# Fitting a helical minibinder to an enoyl-CoA hydratase

A protein surface that mixes hydrophobic and charged groups poses a chemical problem: a binder has to shield the former from water while leaving the latter solvated or suitably paired. The site considered here, on the enoyl-CoA hydratase/carnithine racemase from Pseudacidovorax, presented such a mixture, mostly on loops. The binder was a 65-residue miniprotein that met it with two helices.

Target sequence: MTVDVATPDTPLLTYAGGIATIRLNRPASSNWVRGEDLRWMLSTLLALDADPAVRVVVLTANTGGQGRPVFCGGYEITQPGAEDQEALFASLSTALTQMRPITLCALTGAVYGPALDLVLACDIRVAVSGTTLHLPLEMSPLHSRSFQARLVQHLGIDGTRRALLSGRAITVEELSLRGVFEGVVRPDAFDGYVGVLARQIAAQDPAVVQHVKRTLETVVQGCSSAAGAPRSIRSGCGALSSRPPMPPS

Starting binder sequence: SLKEELERLNKNYLKLFDELADYAYAHKDAPDDDDEEHEEEARLGKELGKGYQKILKVYRKILAQ

Predicted structure:
């Protein structure tokens, strides 16, 4: 096998002191996530999850050279092949919520559509002041149910209605009033703030931190009536898997 | 082919994305009661959403093959 040389624009991984940073790296195209990026990111998250030295995973984006800073414009659907890219994107969000390390989103620019699910799937979020989030109304029926549930989890039902039904951009300052962001920070202080926060988290007892993360996820699952439980109020047609649960043996 | 159509639709979506993003950025300081700004941003958002729907429709046809 030839050495797998990363393409110039694939996400970048750096690691120091128990902190792994994944940086989206297509600034010339508004950090759109391609199919190869999705596979790379999922594989990378799985590897980081398996490495006990990794305490914190920072998700961020290169906005260098952009006239208008964009964290992520969404994902491209260019090579449907044998893979469902929508499902791969949802798998990234699931990995961020369930992985052992604490996930920290360092939101460096605007977020569009389903990319917001990655942002909300992280445990902790910090944003550059003045950053906006965009959920065009016409796209709302196309968002996964898990993304919509995550919106309700973080914004409440009224905030979610505002986000999905009004079509207006939402500021990170507005969301910060709901506790969504640990900090909303001026551009010139942003990297320092993120670095301090990541190091503070990485210095905690990993067993305690992991226990807290797992416990909170359990509480969230219990509060979500997602038990979309196979009999759920059938708002969608996607629950055709009617396999009855097998009893434990 | 459906794959060529998907490529064409992705290019159109990126164009619509740039239109919305440029407009929103240029008007990020507009007052909340600027109805004209809100209407235009909503219009651009609607076009972007339509572009996305076209992509998904073709994508699902390809997956169904």
């Amino acid at each position: 096998m030839t050495v797998d040389v990363a393409t110039p624009d694939t996400p970048l991984l750096t690691y120091a002191g128990g902190i792994a940073t994944i940086r989206l790296n297509r600034p010339a195209s508004s950090n759109w996530v391609r199919g190869e990026d999705l596979r790379w990111m999922l594989s990378t998250l799985l590897a980081l999850d398996a490495d006990p030295a990794v305490r914190v995973v920072v998700l961020t984006a290169n906005t260098g050279g952009q006239g208008r800073p964009v964290f992520c414009g969404g994902y491209e659907i260019t090579q449907p092949g044998a893979e469902d890219q929508e499902a791969l994107f949802a798998s990234l969000s699931t990995a961020l919520t369930q992985m052992r390390p604490i996930t920290l989103c360092a939101l460096t620019g605007a977020v569009y559509g389903p990319a917001l699910d990655l942002v909300l799937a992280c445990d902790i979020r910090v944003a550059v002041s003045g950053t906006t989030l965009h959920l065009p109304l016409e796209m709302s029926p196309l968002h996964s149910r898990s993304f919509q549930a995550r919106l309700v989890q973080h914004l409440g039902i009224d905030g979610t209605r505002r986000a999905l039904l009004s079509g207006r951009a939402i500021t990170v300052e507005e969301l910060s009033l709901r506790g969504v962001f640990e900090g909303v920070v001026r551009p010139d202080a942003f990297d320092g703030y993120v670095g301090v926060l990541a190091r503070q988290i990485a210095a905690q007892d990993p067993a305690v931190v992991q226990h807290v993360k797992r416990t909170l996820e359990t509480v969230v699952q219990g509060c979500s009536s997602a038990a979309g439980a196979p009999r759920s109020i059938r708002s969608g047609c996607g629950a055709l898997s009617s396999r009855p649960p097998m009893p434990p043996s | 082919s459906l794959k060529e159509e998907l490529e064409r639709l992705n290019k159109n979506y990126l164009k619509l994305f740039d239109e919305l993003a440029d407009y929103a950025y240029a008007h990020k300081d507009a007052p909340d009661d600027d109805d004209e700004e809100h209407e235009e941003e909503a219009r651009l958002g609607k076009e972007l959403g339509k572009g996305y729907q076209k992509i998904l429709k073709v994508y699902r046809k390809i997956l169904a093959q």

All structures and binding outcomes below were computed by a model that predicts protein structure, and none was measured experimentally. Each variant was made from the template, meaning the best design up to that point, and was compared with it. Mutations always refer to the binder, and residues of the target are identified as such.

## Helix 1 and the far end of helix 2

The variant carrying A21G and A24Y was predicted to bind more weakly than the starting design. In the template, binder A21 rested against target R68, while A24 only grazed target H134. The variant could not be placed on the target with confidence, so its contacts were unknown. Glycine removes a methyl group and tends to destabilize a helix, and tyrosine needs far more room than alanine. Either change could have been responsible, and neither was kept.

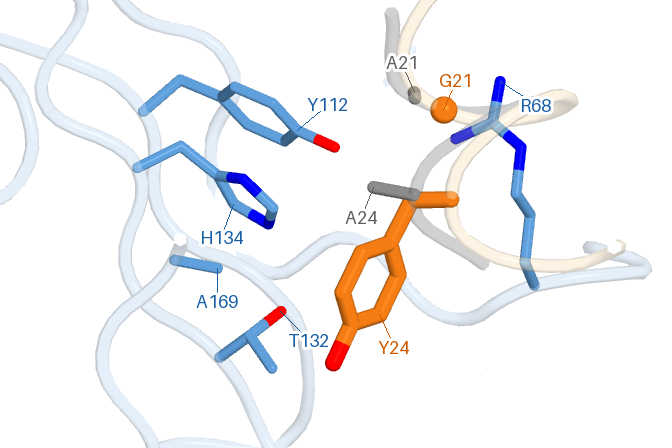
A21G and A24Y near target R68, Y112, T132, H134 and A169, with old side chains in gray, new ones in orange and target residues in blue. Throughout, dashed lines are the polar contacts of just the one model drawn; a bond that most other predictions lack is treated as absent in the text.

With R60M, predicted affinity was lower. Binder R60, near the end of helix 2, had formed a salt bridge with target E86. Methionine is also long and flexible, but it has no charge to offer a carboxylate. The variant gave no reliable structure of the complex, so the need for a polar side chain here remained an inference. The template stayed the same.

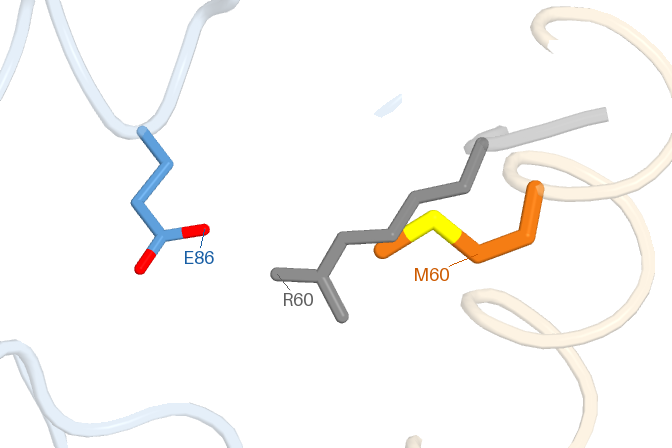
R60M beside target E86.

Together, F17T and K46R were predicted to impair binding severely. Binder F17 had nestled among target S30, W32, G73 and Y112, whereas K46 made only glancing contact with target E138. No dependable binding geometry emerged for the variant. Threonine is small, branched at its β-carbon and unable to cover the surface of a phenyl ring, which made F17T a likelier cause than the conservative K46R, although the two were not separated. Both were discarded.

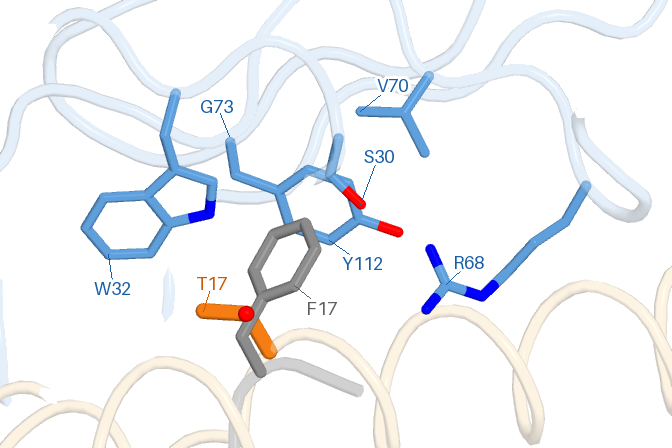
F17T, with the variant laid onto the template's pose, among target S30, W32, R68, V70, G73 and Y112.

The L14K variant was predicted to bind more tightly. Binder L14 had lain against target W32, and lysine preserved that contact while adding a salt bridge to target E76. Lysine can do both because its charged amino group sits at the end of a hydrocarbon chain. The new ion pair plausibly helped in this template, though packing shifted elsewhere too: binder L48 gained target M139, and Y52 lost target L142. This variant became the template.

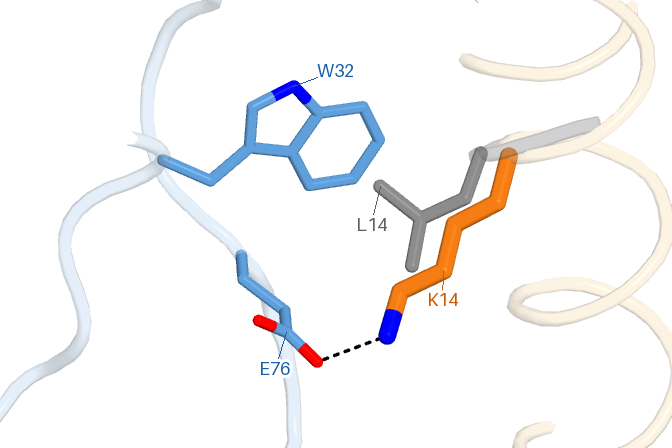
L14K with target W32 and E76.

D22I lowered the predicted affinity. Binder D22, like D18 a helical turn away, had formed a salt bridge with target R68. Isoleucine still touched the arginine but could not balance its charge. Packing gained elsewhere did not make up the difference, which suggested that this position was better served by a carboxylate than by added hydrophobic surface. D22 was retained.

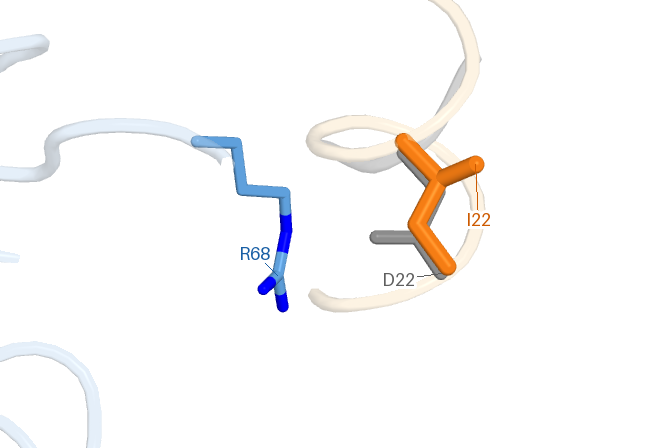
D22I next to target R68.

A variant combining Y13W and D18E was predicted to bind worse. Binder W13 lay against target W32, as the tyrosine had, and E18 maintained the salt bridge to target R68 while adding a hydrogen bond to target S30. These local contacts did not explain the result. The larger side chains may have shifted the binder, since L48 lost target M139 and Y59 lost a hydrogen bond to the backbone of target E83. Neither mutation was carried forward.

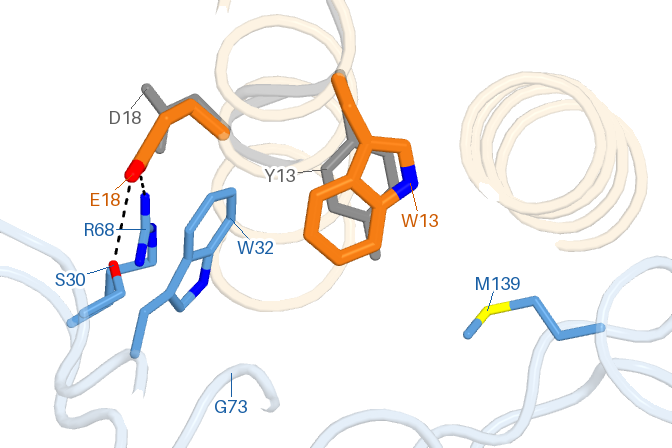
Y13W and D18E with target S30, W32, R68, G73 and M139.

## The middle of helix 2

The pair A42I and G49S was predicted to impair binding. Binder A42 had brushed target G167, and isoleucine found no lasting contact in its place. G49 had lain just within reach of target E138 and M139, and serine now touched that glutamate and formed a hydrogen bond to it. Next door, however, binder L48 lost target M139. An exposed hydrogen bond often gains little over bonds to water, so this may have been a poor exchange, but neither mutation could be blamed individually. The template was unchanged.

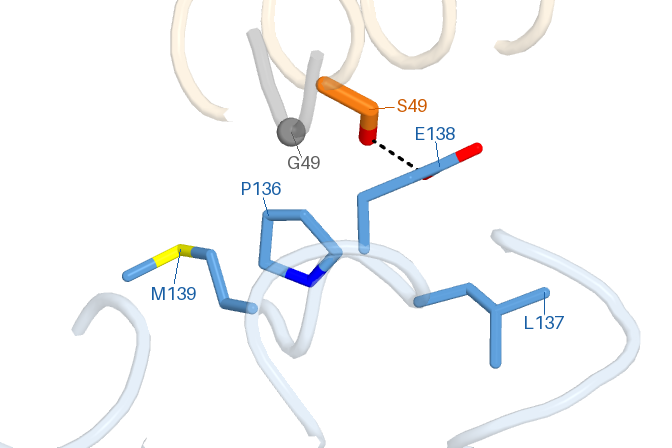
G49S alongside target P136, L137, E138 and M139.

Predicted affinity was higher with K3E and L48F. Binder position 3 had no persistent contact with the target before or after. At position 48, leucine had reached only target M139, whereas phenylalanine spanned target Y112, P136 and M139. A flat aromatic ring suits a surface built from tyrosine, proline and methionine, so fuller packing was the likely explanation, although an effect of the charge reversal could not be excluded. Binder F17 also gained contact with target V70. Both mutations entered the template.

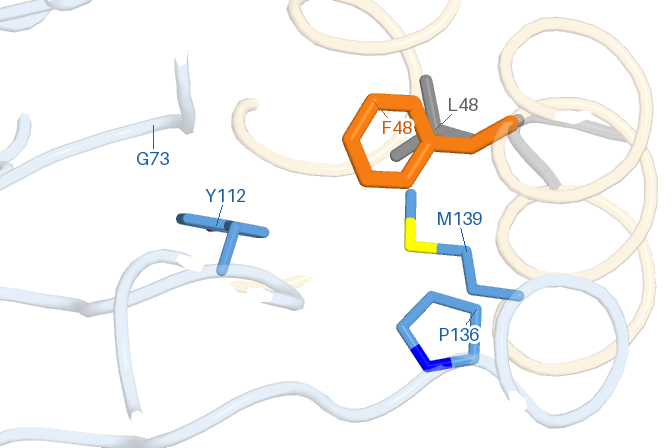
L48F among target G73, Y112, P136 and M139.

## The hydrophobic face across both helices

When K14L was combined with Q53M, the design was predicted to bind more weakly. Leucine at binder position 14 kept the contact with target W32 but gave up the salt bridge to target E76. Binder Q53 had touched target E138 and L142 and formed a hydrogen bond to the backbone of the former, whereas methionine touched only the leucine. Binder Y59 also lost its hydrogen bond to the backbone of target Q85. Polar interactions had apparently been surrendered for too little new packing, and the pair was dropped.

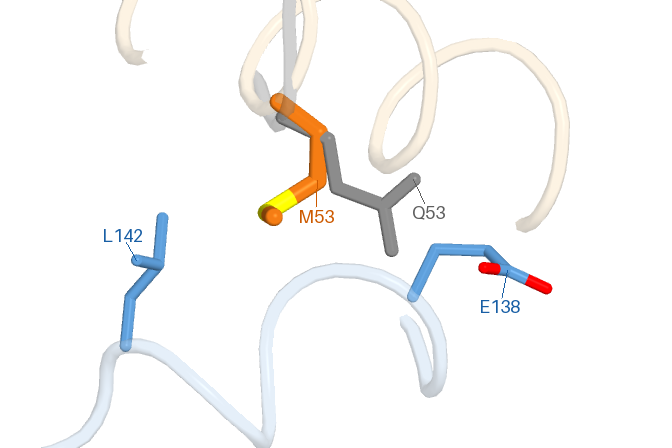
Q53M near target E138 and L142.

F17W with Q53Y gave a far lower predicted affinity. In the template, binder F17 fitted against target S30, W32, V70, G73 and Y112, and Q53 made its hydrogen bond to the backbone of target E138. The variant's position on the target was too uncertain to assign contacts. Tryptophan may have been too large for the space around position 17, and tyrosine may have been too bulky or rigid at position 53. Neither was adopted.

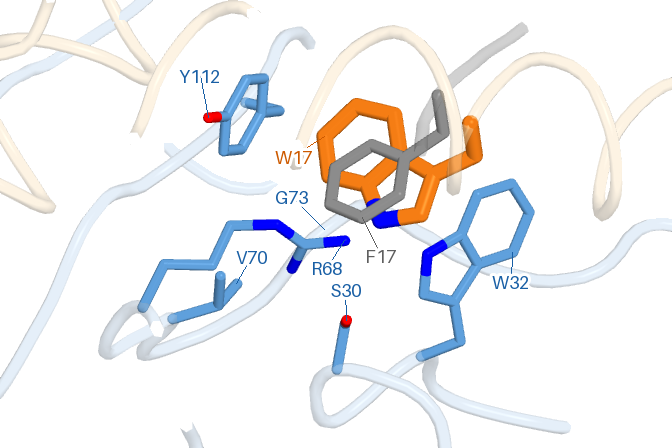
F17W, with the variant superimposed on the template's pose, amid target S30, W32, R68, V70, G73 and Y112.

A42S and L56F left predicted binding about the same. Serine at binder position 42 skimmed target G167 much as alanine had. Binder L56 had contacted target I77, E86 and L142, and phenylalanine held on to the latter two. The larger ring thus reached no new partner, consistent with extra bulk offering little at this position. The template kept A42 and L56.

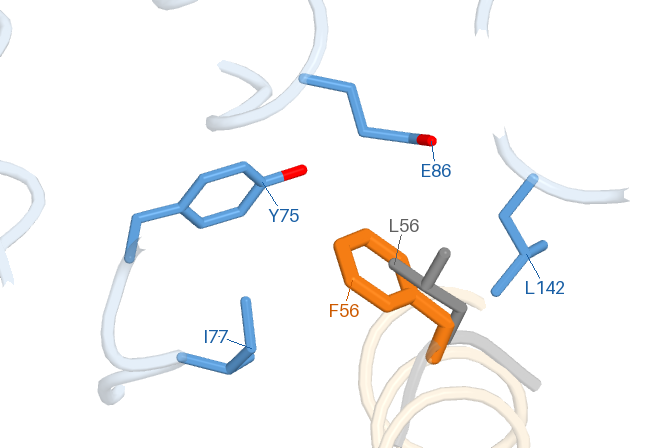
L56F with target Y75, I77, E86 and L142.

The variant bearing D18E and F48I was predicted to bind much more weakly. Binder D18 had paired with target R68, and F48 had covered target Y112, P136 and M139, but no trustworthy arrangement was found for their replacements. Because glutamate at position 18 had preserved the salt bridge in an earlier variant, suspicion fell mainly on F48I. Isoleucine lacks the reach of phenylalanine and, unlike leucine, branches close to the backbone. D18E may still have contributed, and both mutations were set aside.

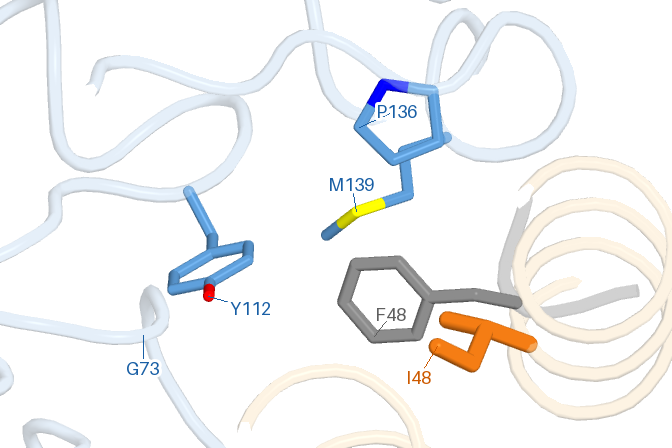
F48I beside target G73, Y112, P136 and M139.

## Around the target's I77 loop

L6S made no appreciable difference to predicted affinity. Binder L6 had leaned on target T78, while serine scarcely reached target Q79. Binder N10 lost its hydrogen bond to the backbone of target I77, and Y52 gained packing against that same residue. Either these changes offset one another or the start of helix 1 contributed little. L6 remained in the template.

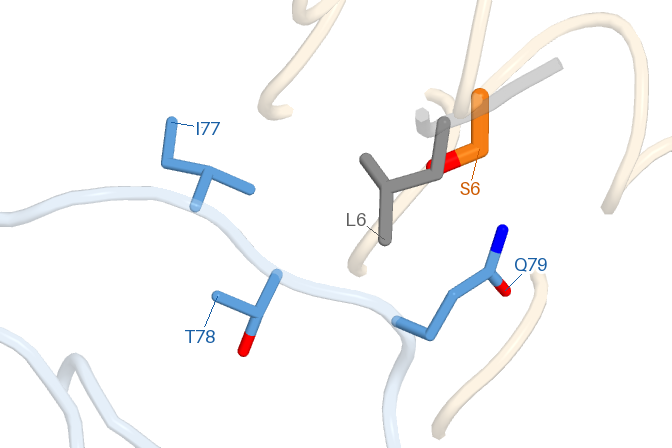
L6S near target I77, T78 and Q79.

Q53M and I55A together were predicted to improve binding. Methionine at binder position 53 again gave up the hydrogen bond to the backbone of target E138, but this time it lay across target M139, P141 and L142, a nonpolar patch well suited to its flexible side chain. Shortening binder I55 to alanine nearly removed its contact with target I77, while binder Y13 now packed against that isoleucine and formed a hydrogen bond to its backbone. Binder F48 exchanged target Y112 for target W32.

The smaller residue at position 55 may have let the helices settle differently against the loop. Since Q53M had also appeared in a variant with lower predicted affinity, the gain could be assigned only to the pair, and both were carried forward.

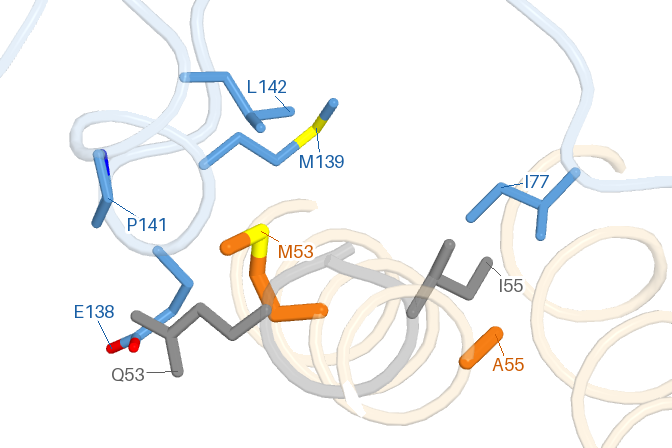
Q53M and I55A with target I77, E138, M139, P141 and L142.

## Beside target W32 and at the start of helix 2

With K14L alone, predicted affinity was essentially unchanged. In this template, binder K14 touched target E76 and formed a salt bridge with it, but no longer lay against target W32. Leucine lost the ion pair and recovered the tryptophan contact, apparently an even trade. The earlier advantage of lysine had come in a design where it engaged both residues, and so seemed to depend on its surroundings. The template was left as it was.

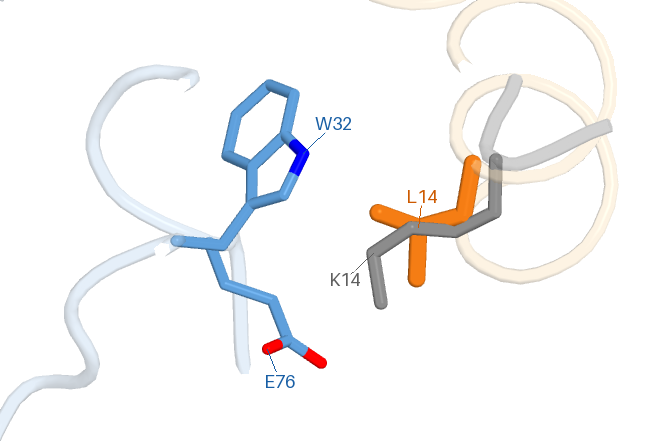
K14L beside target W32 and E76.

K14L accompanied by E37A was predicted to bind better. Leucine again replaced the salt bridge to target E76 with packing on target W32, and binder position 37 had no stable target contact as either glutamate or alanine. Elsewhere, binder E41 gained a hydrogen bond to the backbone of target A169, and Y52 gained one to target Q85. Binder L56 moved from target I77 to A82, and R60 lost its salt bridge to target E86.

Because K14L alone had been neutral in the same template, the comparison pointed to E37A, at least in the presence of L14. Its effect was presumably indirect: alanine favors helices, and removing a charge from this very acidic stretch may have eased repulsion at the start of helix 2. Both mutations were kept.

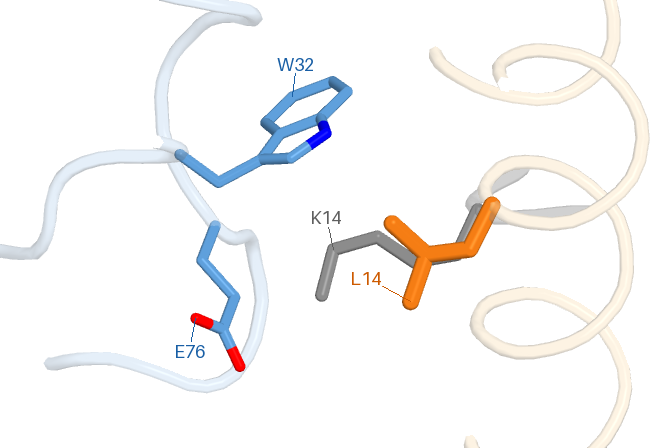
K14L in the variant also carrying E37A, with target W32 and E76.

## The interface as a whole

That last variant was the best overall, with a confidently modelled interface and a predicted affinity far higher than that of the starting design. It carried K3E, E37A, L48F, Q53M and I55A, position 14 having returned to leucine.

Final binder sequence: SLEEELERLNKNYLKLFDELADYAYAHKDAPDDDDEAHEEEARLGKEFGKGYMKALKVYRKILAQ

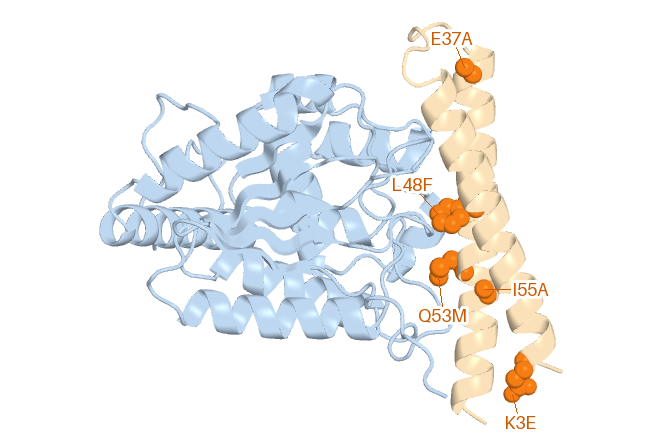
The final complex, with the target in pale blue, the binder in pale orange and side chains that differ from the start as orange spheres.

The predictions favored an aromatic center, with binder F17 between target W32 and Y112, F48 against target W32, P136 and M139, and Y13 and Y52 combining packing on target W32 and I77 with hydrogen bonds to the loop backbone. Beside this center, they favored methionine at binder position 53, over target M139, P141 and L142, when paired with alanine at position 55. Position 14 accepted leucine or lysine, depending on the template.

Around the edge, the predictions favored complementary polar groups: binder D18 and D22 for target R68, D32 and H38 for target R168, K46 for target E138, and R60 near target E83 and E86. Alanine was preferred to glutamate at binder position 37, outside the contact surface. The clearest changes to avoid were hydrophobic replacements for binder D22 or R60. Paired mutations also cautioned against a much smaller or larger side chain at position 17, a β-branched one at 48, and changes to the small residues at 21 and 24 or at 49.